Mutating a Minibinder Against CymR

The target is CymR, a helix-turn-helix transcriptional regulator from Bacillota: MKLSTKGQYGVKAMFDLALHYGGDEPISLKGIAERQGISEYYLEQLMAVLRRQKLVKSVRGAQGGYVLSKDPSLITVGQILSVLEGPVEISDCITDDENIECSRVHYCPTRLIWVKIKTAINDVVSSITLSDMVNDYKELKEINKHLIAKEN

The starting design is a 92-residue minibinder: DERYELYLEALEAQRKLLEEFLEEAAARTLAAEAKEKFRGVTEDNEADIFLWIGEQVESIFKAQGGSPEELKILMDKMHTQQQEFRARLAAQ

This is the structural model for those sequences.
């Protein structure tokens, strides 16, 4: 399975907003684009979708920008991907026809495997909050700072 | 319809920009596909159509061996065109 550019960039943009959450300062589109390596063209469209789905808010004015609509602990990776990617598709076990006897003809163990994989993926992404990502990021920065200091 | 005509004007301006950076046949094919997608445009799907365009442009540009620096210039110019278009749309 491969995440689209839309899903990957969407999670990066939301992580950036979560990293700066709580400062009361809106985060500029250009700032997110530079930090995350996403074009402003693409990011503006992503933010439009995320705003329509009420995951972010836009703030107008000279200090305009974006903020998360709610606490990062209340936003999961699964919610972001659902908004941007739609349902996860693992297998095409179902035929393209009006397959009237699908349940009888295609009862097979391999279909059960794809259902388990799809469920496992959904369970994982639904269990990861933006707050978890921010905490993991901060922990990784501390580990890297320590490793750099040991090498010097 | 008047909104649709504005989208067509924006797409034509974008097509001309894309021909400066992309192979002509690829730019024409993308423009034709974009035009078809905008025949069904709504407030709910407009951003998805523009996202699709951006994905196609990046894919085509990379496939032709374009540099990341040139891609950034192209995407910035596309962003400027889109901002100008949305200002025109809001003035309607």
């Amino acid at each position: 399975m491969k995440l689209s550019t839309k899903g990957q960039y969407g999670v990066k943009a939301m992580f950036d907003l979560a990293l700066h959450y709580g400062g009361d300062e809106p985060i500029s589109l250009k700032g997110i684009a530079e930090r995350q390596g996403i074009s402003e063209y693409y990011l503006e469209q992503l933010m439009a979708v995320l705003r329509r789905q009420k995951l972010v808010k836009s703030v107008r004015g000279a200090q305009g920008g974006y903020v998360l609509s709610k606490d990062p602990s209340l936003i999961t990776v699964g919610q972001i991907l659902s908004v941007l990617e739609g349902p996860v598709e693992i297998s095409d076990c179902i035929t393209d026809d009006e397959n009237i006897e699908c349940s009888r003809v295609h009862y097979c163990p391999t279909r059960l495997i794809w259902v388990k994989i799809k469920t496992a993926i959904n369970d994982v992404v639904s269990s990861i909050t933006l707050s978890d990502m921010v905490n993991d990021y901060k922990e990784l920065k501390e580990i890297n700072k320590h490793l750099i200091a040991k090498e010097n | 319809d008047e909104r649709y005509e504005l989208y067509l004007e924006a797409l034509e301006a974008q097509r001309k920009l894309l021909e400066e950076f992309l192979e002509e046949a690829a730019a024409r094919t993308l423009a034709a596909e974009a035009k078809e997608k905008f025949r069904g445009v709504t407030e709910d799907n407009e951003a998805d159509i523009f996202l699709w365009i951006g994905e196609q442009v990046e894919s085509i540009f990379k496939a032709q061996g374009g540099s990341p620096e040139e891609l950034k210039i192209l995407m910035d110019k596309m962003h400027t065109q889109q901002q100008e278009f949305r200002a025109r749309l809001a003035a309607q």

The site on CymR is mostly helical. It combines the aromatic rings of Y41 and Y42 with polar Q45, nonpolar L46, acidic E40 and E44, and basic K6 and R52. The binder meets it with helices 3 and 4 and the loop before helix 3. All structures and outcomes here are computed predictions, untested by experiment. Each variant is made from the running best, and mutated positions always belong to the binder.

1. With F50M and E55K, written F50->M and E55->K, predicted binding goes down. Both lie in helix 3. Methionine preserves the packing against target Q45 and the backbone hydrogen bond to target Y41. Lysine still rests on target Y42 but loses glutamate's hydrogen bond to it, a plausible cause of the decline.

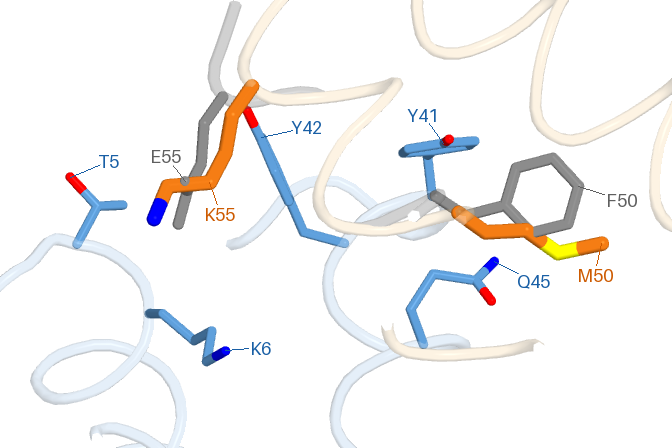
F50->M and E55->K near target Y41, Y42 and Q45, with old side chains gray, new ones orange and target residues blue. In every panel, a dashed line is a polar contact in that particular model; the text follows the consensus of the predictions, so the two can differ.

2. For G54->Y and H79->R, the model expects binding to fall sharply. Beforehand, G54 in helix 3 grazes target Y41, while H79 in helix 4 lies against target E40, Y41 and E44 and hydrogen-bonds to the last. The variant cannot be placed reliably, so crowding by the larger side chains is only a guess.

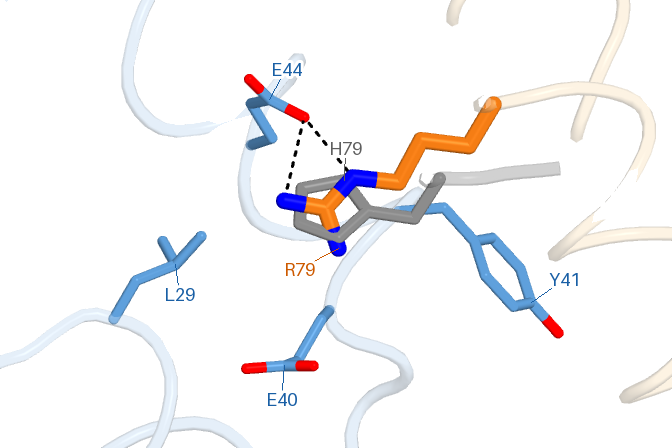
H79->R with target E40, Y41 and E44.

3. The L51->H, R86->F variant is predicted to lose much of its affinity. L51 in helix 3 normally nestles among target K6, Y42, Q45 and L46, and R86 in helix 4 makes a salt bridge to target E44 and a hydrogen bond to Q45. Again no dependable complex emerges. Polar histidine may suit the leucine's niche poorly, and phenylalanine cannot make arginine's bonds.

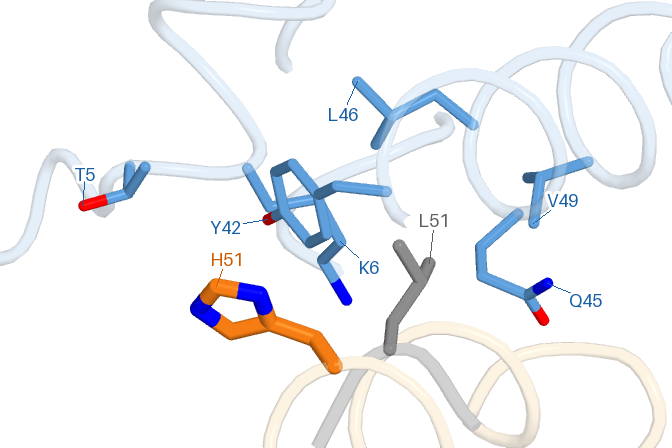
L51->H with target K6, Y42, Q45 and L46.

4. With G54->L and E55->D, modelled binding goes up. Where glycine offers no side chain, leucine packs against both target Y41 and Y42, probably burying more aromatic surface. The shorter aspartate retains its hydrogen bond and packing with Y42. Some contacts lapse, including binder D48's salt bridge to target K6, but this variant becomes the running best.

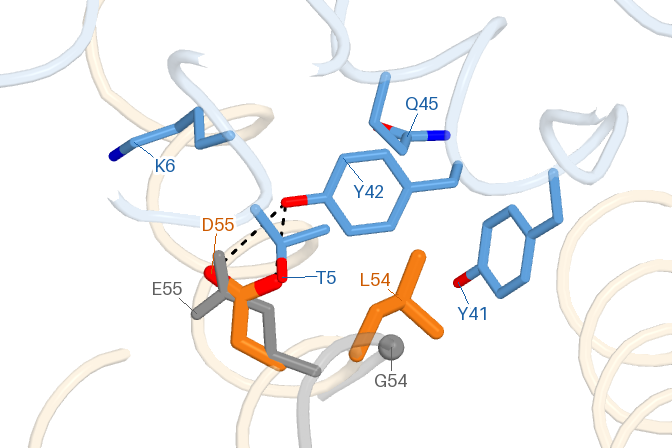
G54->L and E55->D with target Y41 and Y42.

5. For Q14->R, M75->L and R86->I, the model expects a steep fall in binding. Positions 14 (helix 1) and 75 (helix 4) only brush the target before and after, and position 86 now has no stable contact with either side chain. The damage may be indirect: the binder's loop trades its salt bridge to target R52 for one from D48, and L51 loses contact with target K6.

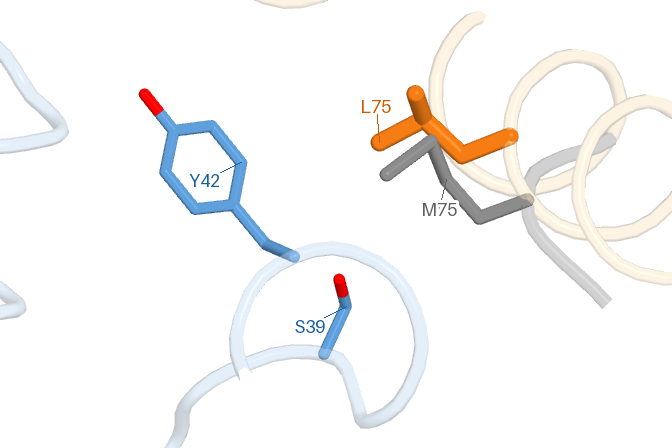
M75->L with target S39 and Y42.

6. The D44->P, A47->S, D55->N variant suffers a large loss of predicted affinity. Proline removes the loop's salt bridge and packing with target R52, and binder E43 loses its backbone hydrogen bond there too. Serine, in helix 3, sits more loosely on target Q45 than alanine. Asparagine keeps the hydrogen bond to target Y42 and adds bonds to the backbone of T5 and K6, but stops packing on the ring. The new bonds apparently cannot repay these losses.

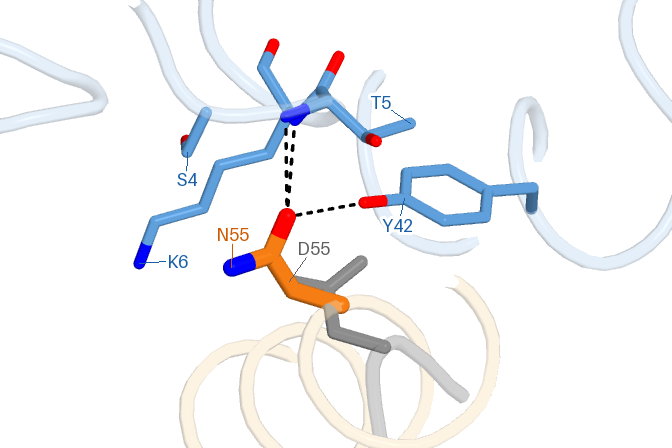
D55->N with target T5, K6 and Y42.

7. With M75->H and Q82->F, both in helix 4, computed binding goes up. Histidine replaces methionine's glancing contacts with packing and a hydrogen bond at target S39. Glutamine packs only on target Y41, whereas the broad phenylalanine ring also covers E44 and Q45. Either mutation could supply the gain, and both are carried forward.

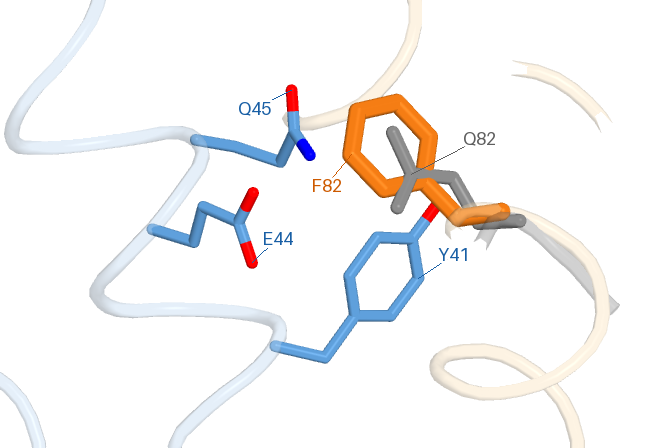
Q82->F with target Y41, E44 and Q45.

8. For E24->P, A47->S and L51->I, the model expects binding to rise. Position 24 in helix 2 makes no lasting contact either way. Alanine 47 by now only skims the target, while serine packs against target Q45 and hydrogen-bonds to it. Isoleucine keeps all four of leucine's partners. Binder D48 regains its salt bridge to target K6, although H75 loses its hydrogen bond to target S39. The added polar contacts may explain the gain, and all three mutations enter the running best.

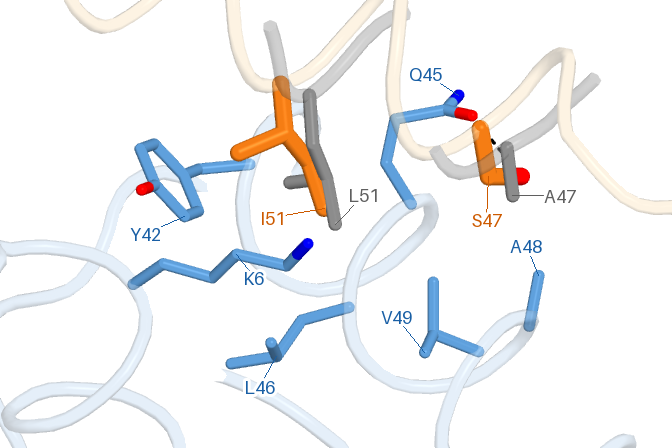
A47->S and L51->I with target K6, Y42, Q45 and L46.

9. The S47->D, M78->G variant is predicted to lose affinity heavily. Aspartate gains a salt bridge to target R52 but gives up the hydrogen bond to Q45. Glycine removes methionine's packing on target Y41 and, being flexible, may also destabilize helix 4.

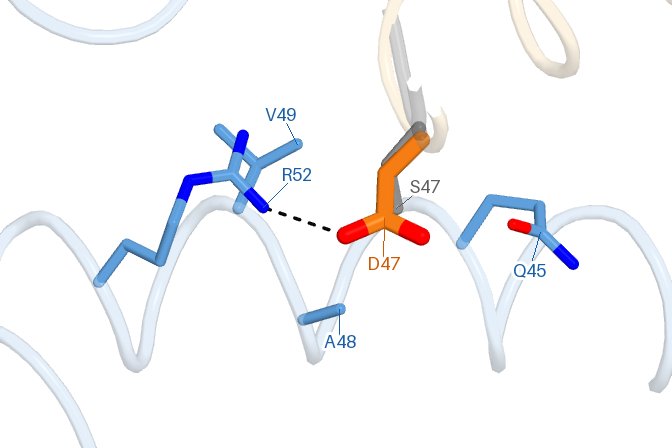
S47->D with target Q45, A48 and R52.

10. With E58->R and F82->L, predicted binding goes far down. Arginine in helix 3 turns a faint contact with target Y9 into a hydrogen bond. Leucine, however, reaches only target Y41, losing E44 and Q45, which suggests that the breadth of the phenylalanine ring matters.

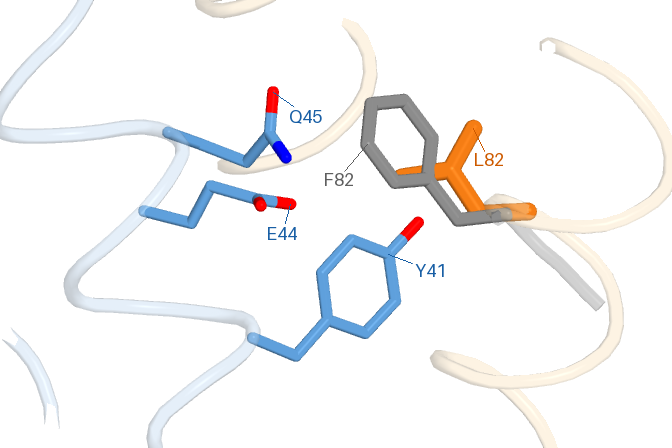
F82->L with target Y41, E44 and Q45.

11. For D44->E and L54->M, the model expects binding to fall. Glutamate still lies against target R52 but, despite its unchanged charge, forms no salt bridge. Methionine touches the same two target tyrosines as leucine. The cost could come from the missing bridge or from methionine's greater flexibility.

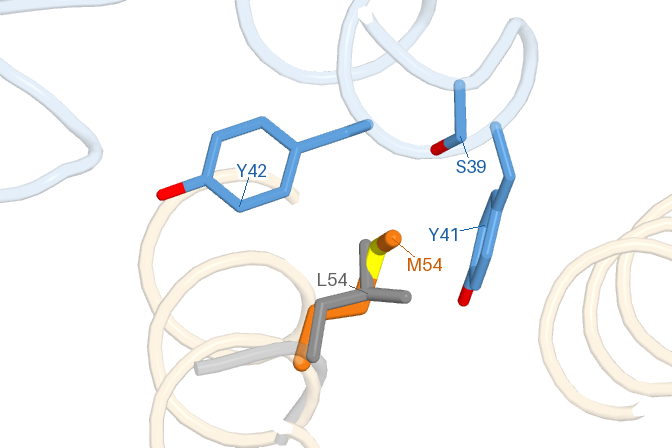
L54->M with target S39, Y41 and Y42.

12. The E19->F, D55->E variant loses a great deal of computed affinity. Position 19 in helix 1 has no stable target contact in either form, and glutamate at 55 bonds to and packs on target Y42 as aspartate does. The contacts do not explain this result.

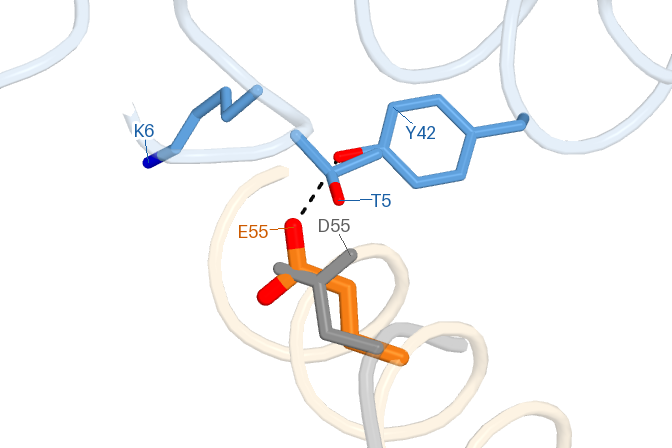
D55->E with target T5, K6 and Y42.

13. With D44->E and H75->D, modelled binding stays about level, and the running best is unchanged. The salt bridge to target R52 disappears again, while aspartate at 75 exchanges packing on target S39 for a hydrogen bond. Either that bond compensates, or the bridge is worth little and L54->M accounts for the decline in variant 11.

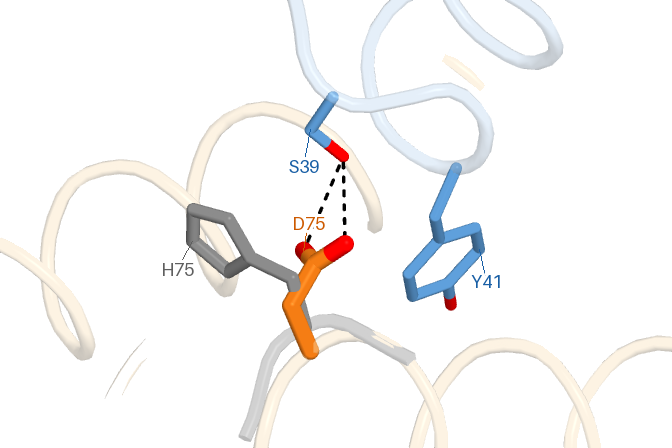
H75->D with target S39 and Y41.

14. For D44->N and I51->V, the model expects binding to fall a long way. Neutral asparagine holds target R52 only through a backbone hydrogen bond. Valine, one carbon smaller than isoleucine, no longer reaches target L46. Binder S47 also loses its packing on target Q45, and binder D48 its bridge to target K6, suggesting that this stretch of helix 3 loosens.

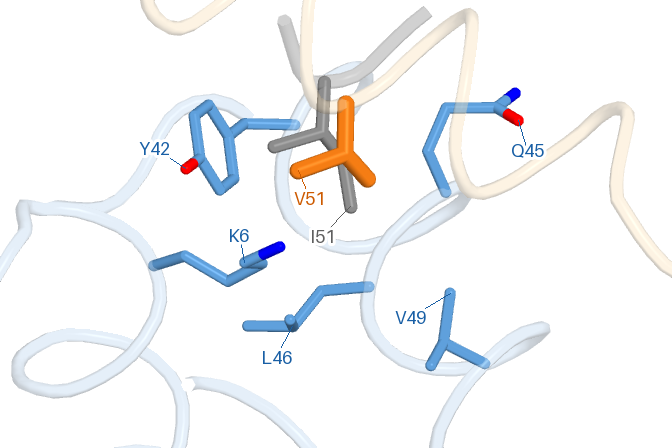
I51->V with target K6, Y42, Q45 and L46.

15. The D55->Q, H75->I, F82->M variant has far lower predicted affinity. Glutamine preserves aspartate's contacts with target Y42, and isoleucine packs on target Y41 instead of S39. Methionine at 82, like leucine earlier, misses target E44 and Q45. This again points to the ring, though neither variant isolates it.

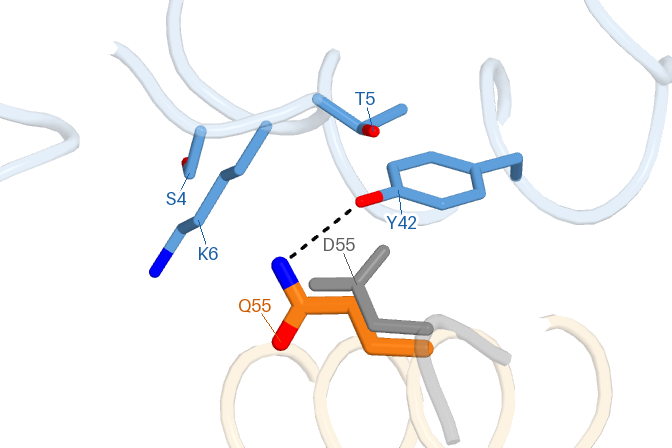
D55->Q with target T5, K6 and Y42.

The best design overall is variant 8, which carries E24->P, A47->S, L51->I, G54->L, E55->D, M75->H and Q82->F. Its interface is modelled with confidence, and it is predicted to bind far better than the starting design.

Its sequence is: DERYELYLEALEAQRKLLEEFLEPAAARTLAAEAKEKFRGVTEDNESDIFIWILDQVESIFKAQGGSPEELKILHDKMHTQFQEFRARLAAQ

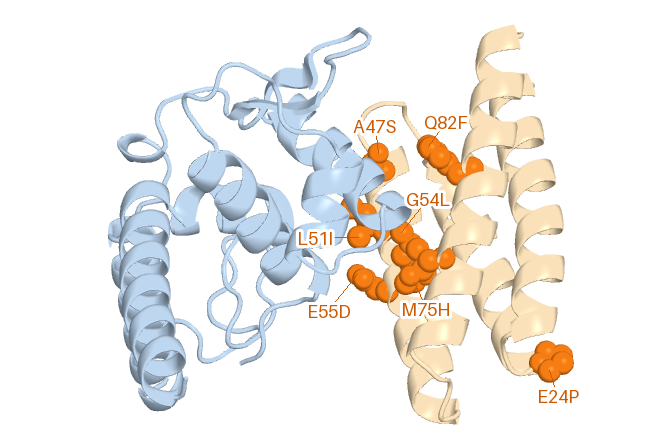
The final complex, with the target pale blue, the binder pale orange and the side chains that differ from the start as orange spheres.

The predictions favor a binder that covers target Y41, Y42 and Q45 with nonpolar side chains: isoleucine or leucine at 51, long enough to reach target L46, leucine at 54, methionine at 78, and phenylalanine at 50 and 82. Around this core they favor polar partners, with binder S47 bonding to target Q45, D55 to target Y42, and H79 and R86 to target E44. Aspartates at binder positions 44 and 48 answer the positive charges of target R52 and K6, and position 75 appears to accept histidine or aspartate beside target S39.

Because the mutations come in groups, the warnings for individual positions are inferences. The predictions disfavor shrinking 51 or 78, replacing the ring at 82 with leucine or methionine, exchanging D55 for a longer or neutral side chain, and putting proline or asparagine at 44. They also disfavor tyrosine at 54 paired with arginine at 79, and histidine at 51 paired with phenylalanine at 86. An extra hydrogen bond or salt bridge does not appear to rescue a variant that gives up packing in the core.